User: The target is arsenate reductase from Cysteiniphilum.

Target sequence: MYRLYHNPRCSKSRAAFEFLTQNNYDVEVIEYLNTPLSQADILRISEKLTVAKHMLIRSGDDDFKALNINDVEKLSDSEIAEILVKTPKLMQRPILETTAKAAIARPLEDMIAILE

Starting minibinder: QISPEELLSPEGRRYTYLQYLYYALRRGMSEDEFLRYFARENGLTYEQVLAAFEAGEEEIEND

Modelled complex:
């Protein structure tokens, strides 16, 4: 079972959605800006990543910069989750979650690598 | 099957490039093998598919 954390206004997110649907993967699409993620959801996704967990944050966003965090790389998992629960637009997208793994599809190849 | 007009649409260009990623990464096809396969399967010329592939690659990789 796959979940795609999706923003339809994001071109990379649309490419991931198109790839999955045209190749007949059965994916639950979660528009996380409309259906907010819990802290538990974000922690679960974070544990499945193979990249550094702070990569879940869109750290170039002005709303993130306004938080005045000097070193995003030193944030704990719970601090990352608190930021993303409070401000969902700061979550990086798209994200594919499988039973065992998760990938940020930037590049798209990272998502394709964890498909079964 | 996709027509030449559909192939050159924004949707067709993206579709073509994403199909290449599938066949290349899941099936081990080279770019040339994919272009020839996709052209044959859709009744298109190699040049038509190459143009769509290059446009789709540009759009997805440069956004």
């Amino acid at each position: 079972m796959y979940r795609l954390y999706h923003n339809p206004r994001c071109s990379k997110s649309r490419a991931a959605f198109e790839f999955l649907t045209q190749n007949n993967y059965d994916v639950e699409v979660i528009e996380y800006l409309n259906t907010p993620l819990s802290q538990a959801d974000i922690l679960r996704i974070s544990e499945k990543l193979t990249v550094a967990k702070h990569m879940l944050i869109r750290s170039g966003d002005d709303d993130f910069k306004a938080l005045n965090i000097n070193d995003v790389e030193k944030l704990s998992d719970s601090e990352i989750a608190e930021i993303l629960v409070k401000t969902p637009k700061l979550m990086q997208r798209p994200i594919l979650e499988t039973t065992a793994k998760a990938a940020i599809a930037r590049p798209l190849e990272d998502m394709i690598a964890i498909l079964e | 099957q996709i027509s030449p007009e559909e192939l050159l649409s924004p949707e067709g260009r993206r579709y073509t490039y994403l199909q290449y990623l599938y066949y290349a990464l899941r099936r081990g096809m080279s770019e040339d093998e994919f272009l020839r396969y996709f052209a044959r399967e859709n009744g298109l010329t190699y040049e038509q598919v190459l143009a769509a592939f290059e446009a789709g690659e540009e759009e997805i990789e440069n956004d």

Advisor: Every structure and binding effect here is computed, not measured.

User: How does the binder mutation Leu18Ser alter recognition of the target?

Advisor: Predicted recognition worsens. In the template, the best design so far, Leu18 rests against the target's Glu18, Phe19 and Gln22. The mutant has no reliable pose; small, polar serine probably leaves that patch uncovered.

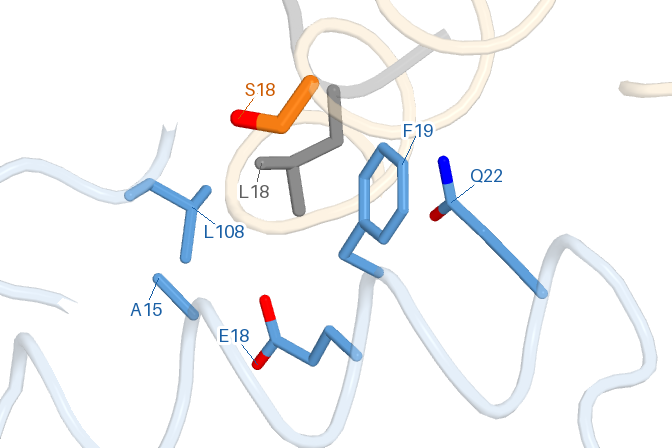
Leu18Ser on the template's pose near target Glu18, Phe19 and Gln22, with the old side chain gray, the new orange and target residues blue. Dashes in these pictures mark polar contacts in a single prediction; the text goes by what most predictions agree on, which may be fewer bonds.

User: Tell me whether Ser30Thr, Tyr37Phe, Glu54Arg and Glu59Arg affect binding.

Advisor: They seem to: predicted binding weakens, and the mutant's placement is uncertain. None of these positions steadily touches the target in the template, so contacts don't explain it.

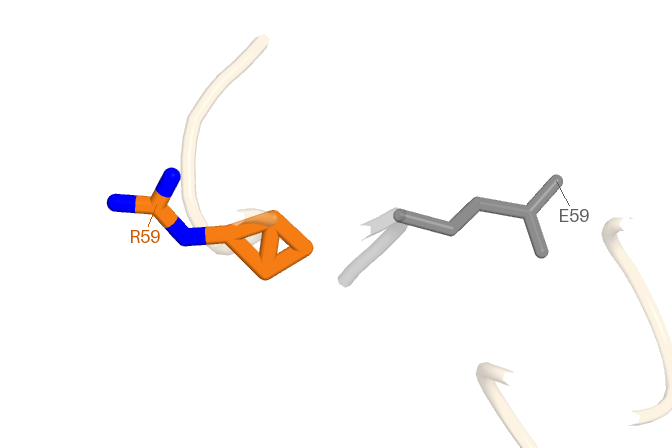
Glu59Arg, with no target residue near enough to draw.

User: Should Tyr22Leu with Asp63Glu be considered a gain-of-binding mutant?

Advisor: No, it is predicted to lose binding. The template's Tyr22 meets target Phe19 and Asn23, while its Asp63 hydrogen-bonds to target Ser11. Without a dependable pose, either mutation could be responsible.

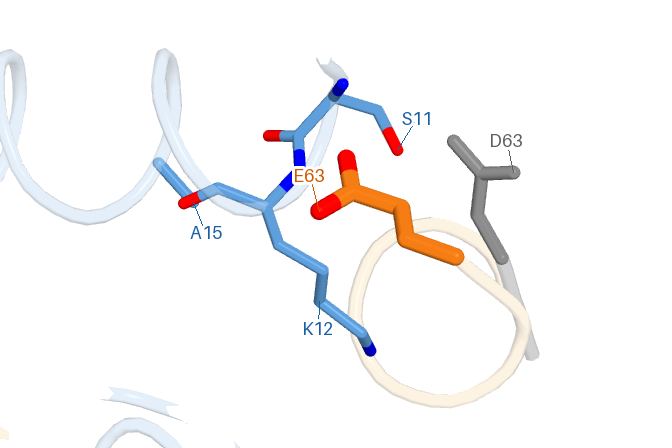
Asp63Glu on the template's pose, near target Ser11, Lys12 and Ala15.

User: Verdict on Tyr15Glu with Leu18Met?

Advisor: Predicted to be detrimental, with no convincing pose. Both original residues lean on target Gln22. The new glutamate might be repelled by target Glu18, and flexible methionine might fit less snugly.

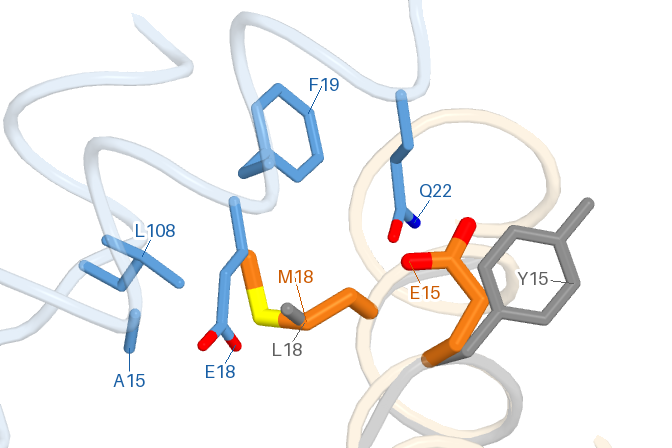
Leu18Met and Tyr15Glu on the template's pose, near target Glu18, Phe19 and Gln22.

User: What's the likely effect of Pro4Leu, Leu8Arg, Arg14Leu and Arg27Pro?

Advisor: Likely a loss in binding, and the docking is uncertain. Of these, only Arg14 has a steady contact, a salt bridge to target Glu18 that leucine cannot make. Proline may also disturb the end of the binder's second helix.

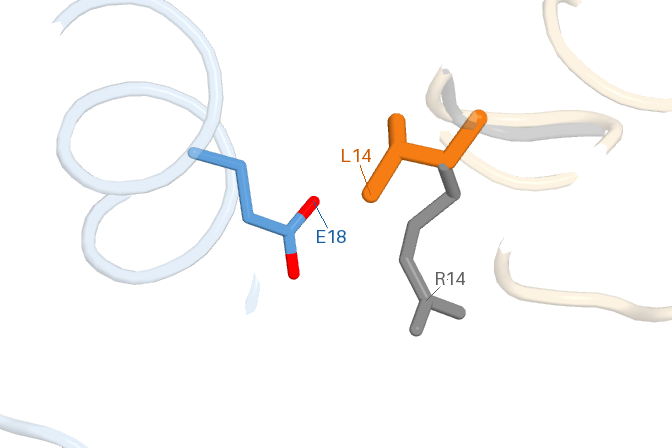
Arg14Leu on the template's pose, beside target Glu18.

User: Determine whether binding rises after Leu18Tyr, Leu25Val and Arg26Lys.

Advisor: Yes, predicted binding rises sharply. Tyr18 keeps leucine's contacts, extends to target Ala15 and Leu108, and hydrogen-bonds to Glu18 and the Ala15 backbone. A ring with a hydroxyl seems suited to this partly greasy, partly polar patch.

Val25 adds target Ala113 to leucine's partners, Glu109 and Ile112. Lys26 bonds to the target backbone at Ile112, Ala113 and Leu115, where arginine reaches Leu115 and Glu116. The three share the credit and enter the template.

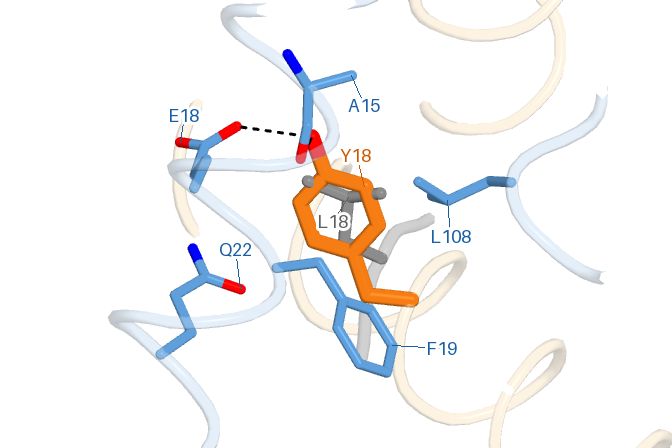
Leu18Tyr among target Ala15, Glu18, Phe19, Gln22 and Leu108.

User: How does Ala24Lys alter recognition?

Advisor: Predicted recognition improves greatly. Alanine makes no steady contact, whereas lysine lies along target Glu109 and forms a salt bridge with it, the probable source of the gain. Binder Gln19 also picks up a hydrogen bond to target Asn23, though binder Leu21 leaves Ile112. Lys24 joins the template.

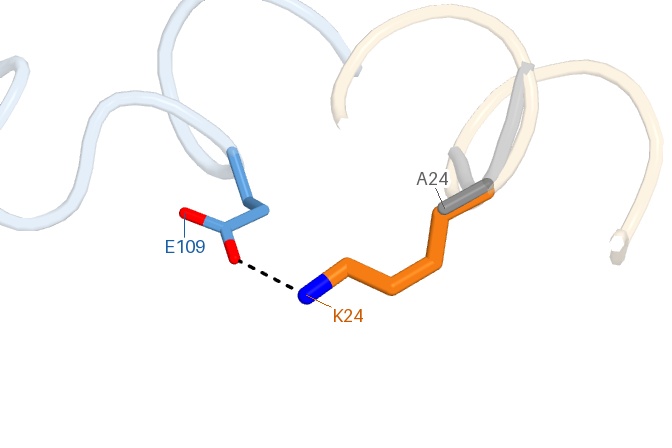
Ala24Lys beside target Glu109.

User: Do Arg14Lys, Tyr15Phe, Lys26Met and Asp63Ser affect binding?

Advisor: They seem to: predicted binding weakens severely. Met26 touches target Ile112 and Leu115 but cannot replace lysine's hydrogen bonds to their backbone, a plausible cost. Lys14 keeps the bridge to target Glu18 but loses arginine's packing. Phe15 still meets target Gln22, and Ser63 gains a backbone bond to target Ser11.

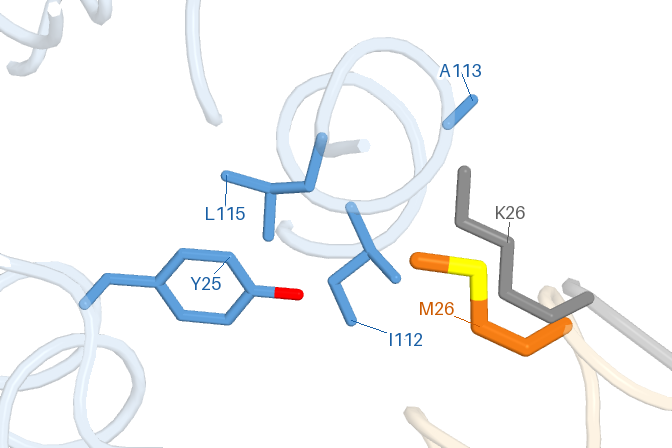
Lys26Met near target Ile112, Ala113 and Leu115.

User: Is Tyr22Leu with Asp63Asn a gain-of-binding mutant?

Advisor: Yes, it is predicted to gain binding, and becomes the template. Leucine keeps the contact with target Phe19, by now tyrosine's only partner. Asp63 only grazes the target, whereas Asn63 makes a backbone hydrogen bond to Ser11. Tyr22Leu's earlier setback may therefore reflect Asp63Glu or the older template.

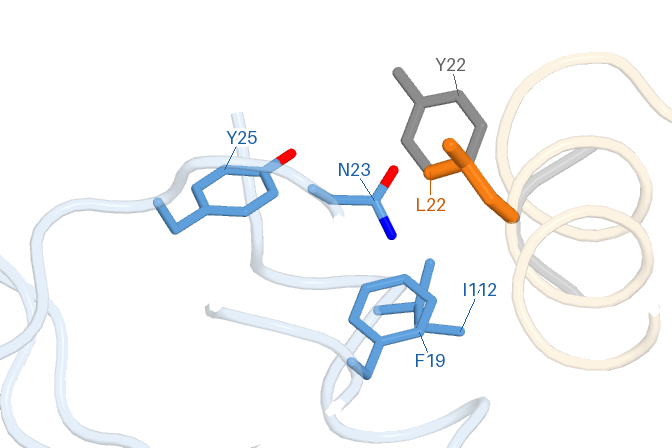
Tyr22Leu near target Phe19 and Asn23.

User: Verdict on Tyr15Ser, Lys24Leu and Glu61Lys?

Advisor: Strongly detrimental, by prediction. Leu24 gives up the salt bridge to target Glu109, and Ser15 trades packing against target Gln22 for a hydrogen bond. Binder Tyr18 also loses its bond to Ala15. Lys61 removes a like-charge pairing with Glu109, evidently without compensating.

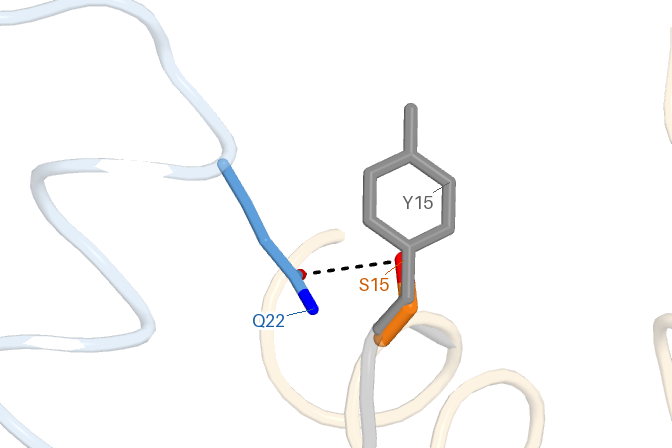
Tyr15Ser beside target Gln22.

User: What's the likely effect of Tyr18Leu, Lys24His, Lys26Arg and Glu58Arg?

Advisor: Likely a large loss in binding. Leu18 touches only target Glu18 and Phe19, without tyrosine's hydrogen bonds, and His24 lets go of Glu109. Both losses probably matter. Arg26 shifts its bonds to target Tyr25, Leu115 and Glu116, while position 58 stays out of contact.

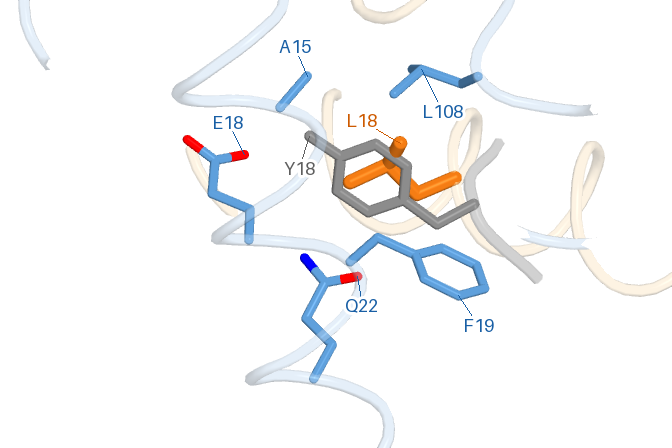
Tyr18Leu among target Ala15, Glu18, Phe19, Gln22 and Leu108.

User: Does binding rise after Tyr18Arg, Val25Thr and Lys26Arg?

Advisor: No, predicted binding falls steeply, and no trustworthy pose emerges. Arginine may be a poor substitute for tyrosine's ring against target Phe19 and Leu108, while threonine makes the contact with Ile112 more polar. Their effects cannot be separated from that of Arg26.

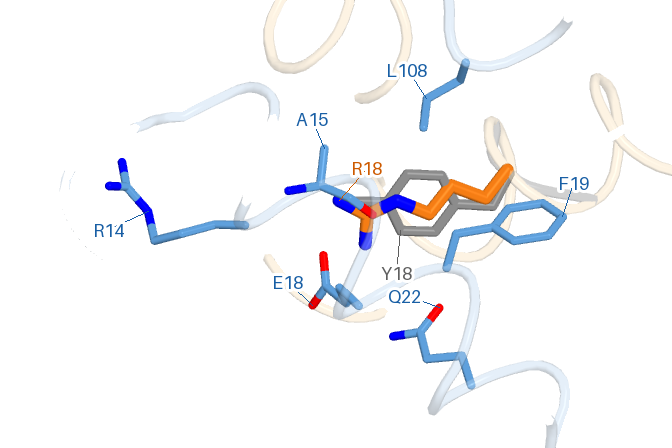
Tyr18Arg on the template's pose, near target Glu18, Phe19 and Leu108.

User: How do Gln19Tyr, Val25Ile, Lys26Glu and Ile60Pro alter recognition?

Advisor: Predicted recognition worsens drastically, leaving the pose unresolved. Glutamate is probably unwelcome among the target backbone oxygens that Lys26 engages. Gln19's bond to target Asn23 and Ile60's backbone bond to Lys12 are also at risk, and Ile25 adds bulk beside Ile112.

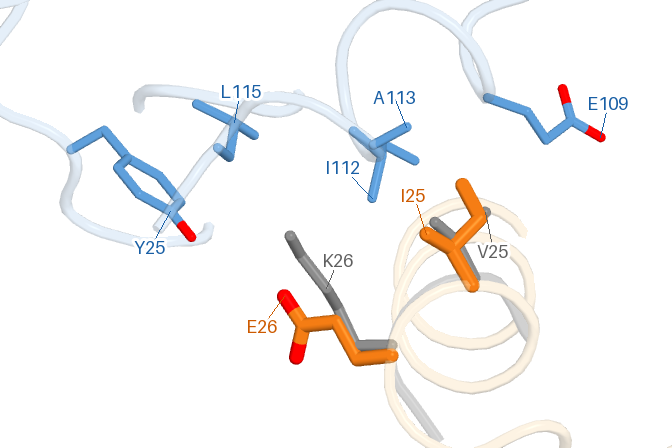
Val25Ile and Lys26Glu on the template's pose, near target Glu109, Ile112 and Leu115.

User: Tell me whether Leu7Ala, Leu8Ala, Thr16Val and Ile60Val affect binding.

Advisor: They seem to: predicted binding improves, and all four are carried forward. The first three make no steady contact before or after. Val60 loses isoleucine's backbone bond to target Lys12, but binder Glu61 now holds that lysine through a backbone bond and a salt bridge. Binder Glu11 gains a backbone bond to target Gln22, so the benefit may be indirect.

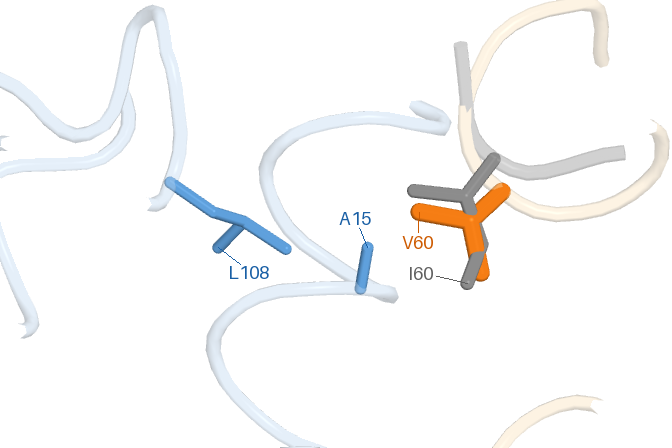
Ile60Val near target Ala15 and Leu108.

User: Is Arg14Phe with Val60Ala a gain-of-binding mutant?

Advisor: No, it is predicted to lose heavily. Phe14 drops the salt bridge to target Glu18 and merely brushes Gln22, while binder Tyr18 and Glu11 each lose a hydrogen bond. Position 60 touches only lightly either way, so losing arginine is the likelier cause.

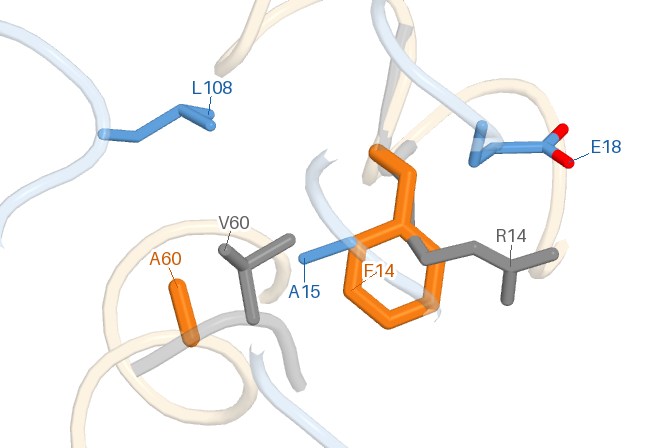
Arg14Phe and Val60Ala near target Ala15, Glu18 and Leu108.

User: Verdict on Gln19His, Leu22Val and Glu61Lys?

Advisor: Predicted to be very detrimental. His19 loses the hydrogen bond to target Asn23, and Lys61 gives up both links to target Lys12, whose charge it now shares. Binder Asn63 releases Ser11 too. Val22 still reaches target Phe19, which points toward the polar losses.

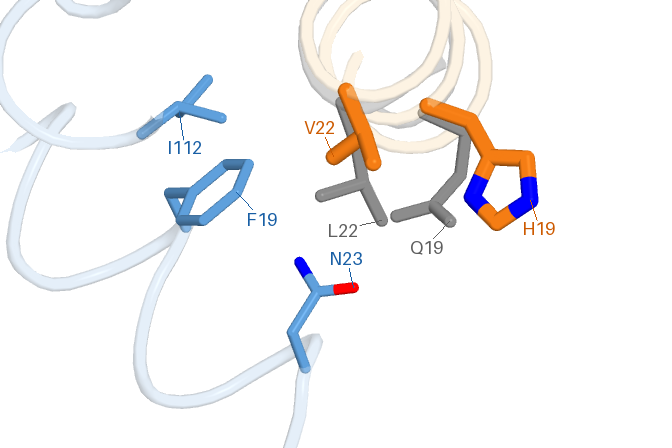
Leu22Val and Gln19His near target Phe19, Asn23 and Ile112.

User: What's the likely effect of Lys24Tyr?

Advisor: Likely a loss in binding. Tyrosine keeps neither the packing nor the salt bridge with target Glu109, although binder Leu21 regains Ile112. Alanine, leucine and histidine also miss Glu109, suggesting that position 24 needs positive charge as well as reach.

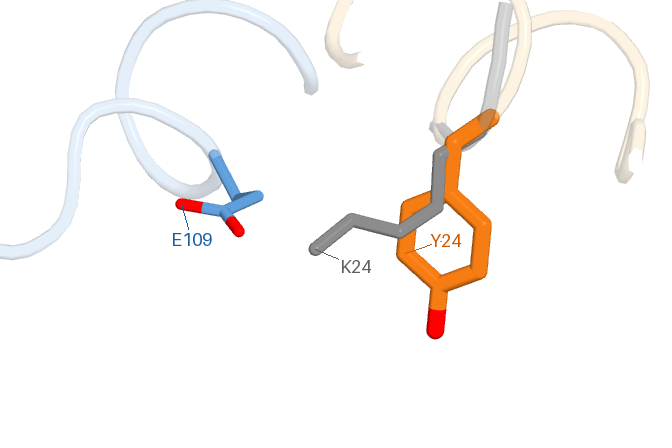
Lys24Tyr beside target Glu109.

User: Determine whether binding rises after Glu11Asp, Arg14Asp, Val25Ile and Asn63Glu.

Advisor: No, predicted binding falls sharply, with no credible docking. Asp14 replaces a salt-bridge partner of target Glu18 with a like charge, and Asp11 keeps another nearby, so repulsion is plausible. Ile25 and Glu63 alter residues touching target Ile112 and Ser11, and may contribute.

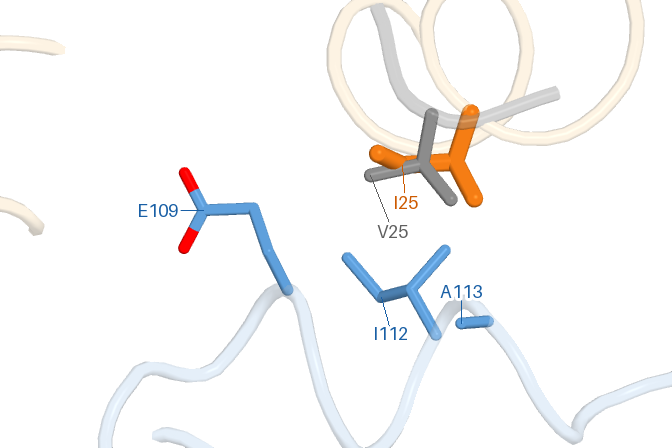
Val25Ile near target Glu109, Ile112 and Ala113.

User: Which design is best overall, and what does this target want?

Advisor: The best is the template completed by Leu7Ala, Leu8Ala, Thr16Val and Ile60Val. It has a confidently modelled interface and is predicted to bind far better than the start.

Final sequence: QISPEEAASPEGRRYVYYQYLLYKVKRGMSEDEFLRYFARENGLTYEQVLAAFEAGEEEVENN

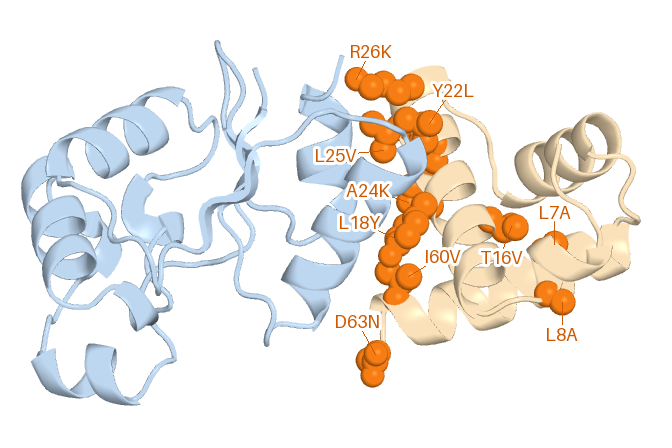
The final complex, with the target pale blue, the binder pale orange and side chains that differ from the start as orange spheres.

The predictions favor an interface carried by the binder's second helix, with positive residues facing two target glutamates: Arg14 for Glu18 and Lys24 for Glu109. Only Lys24 is supported by single mutations in both directions. Between them, binder Tyr18 covers the target's Ala15, Phe19 and Leu108 patch while making hydrogen bonds.

They also favor nonpolar Leu21, Leu22 and Val25 against target Leu108, Phe19 and Ile112, respectively, and Lys26 bonding to the target backbone at Ile112 and Leu115. At the edges, binder Tyr15 rests on Gln22, Gln19 bonds to Asn23, Glu61 pairs with Lys12, and Asn63 reaches Ser11.

They disfavor shrinking binder position 18, removing positive charge at 14, 24 or 26, and placing lysine at 61, though most of that evidence comes from combined mutations.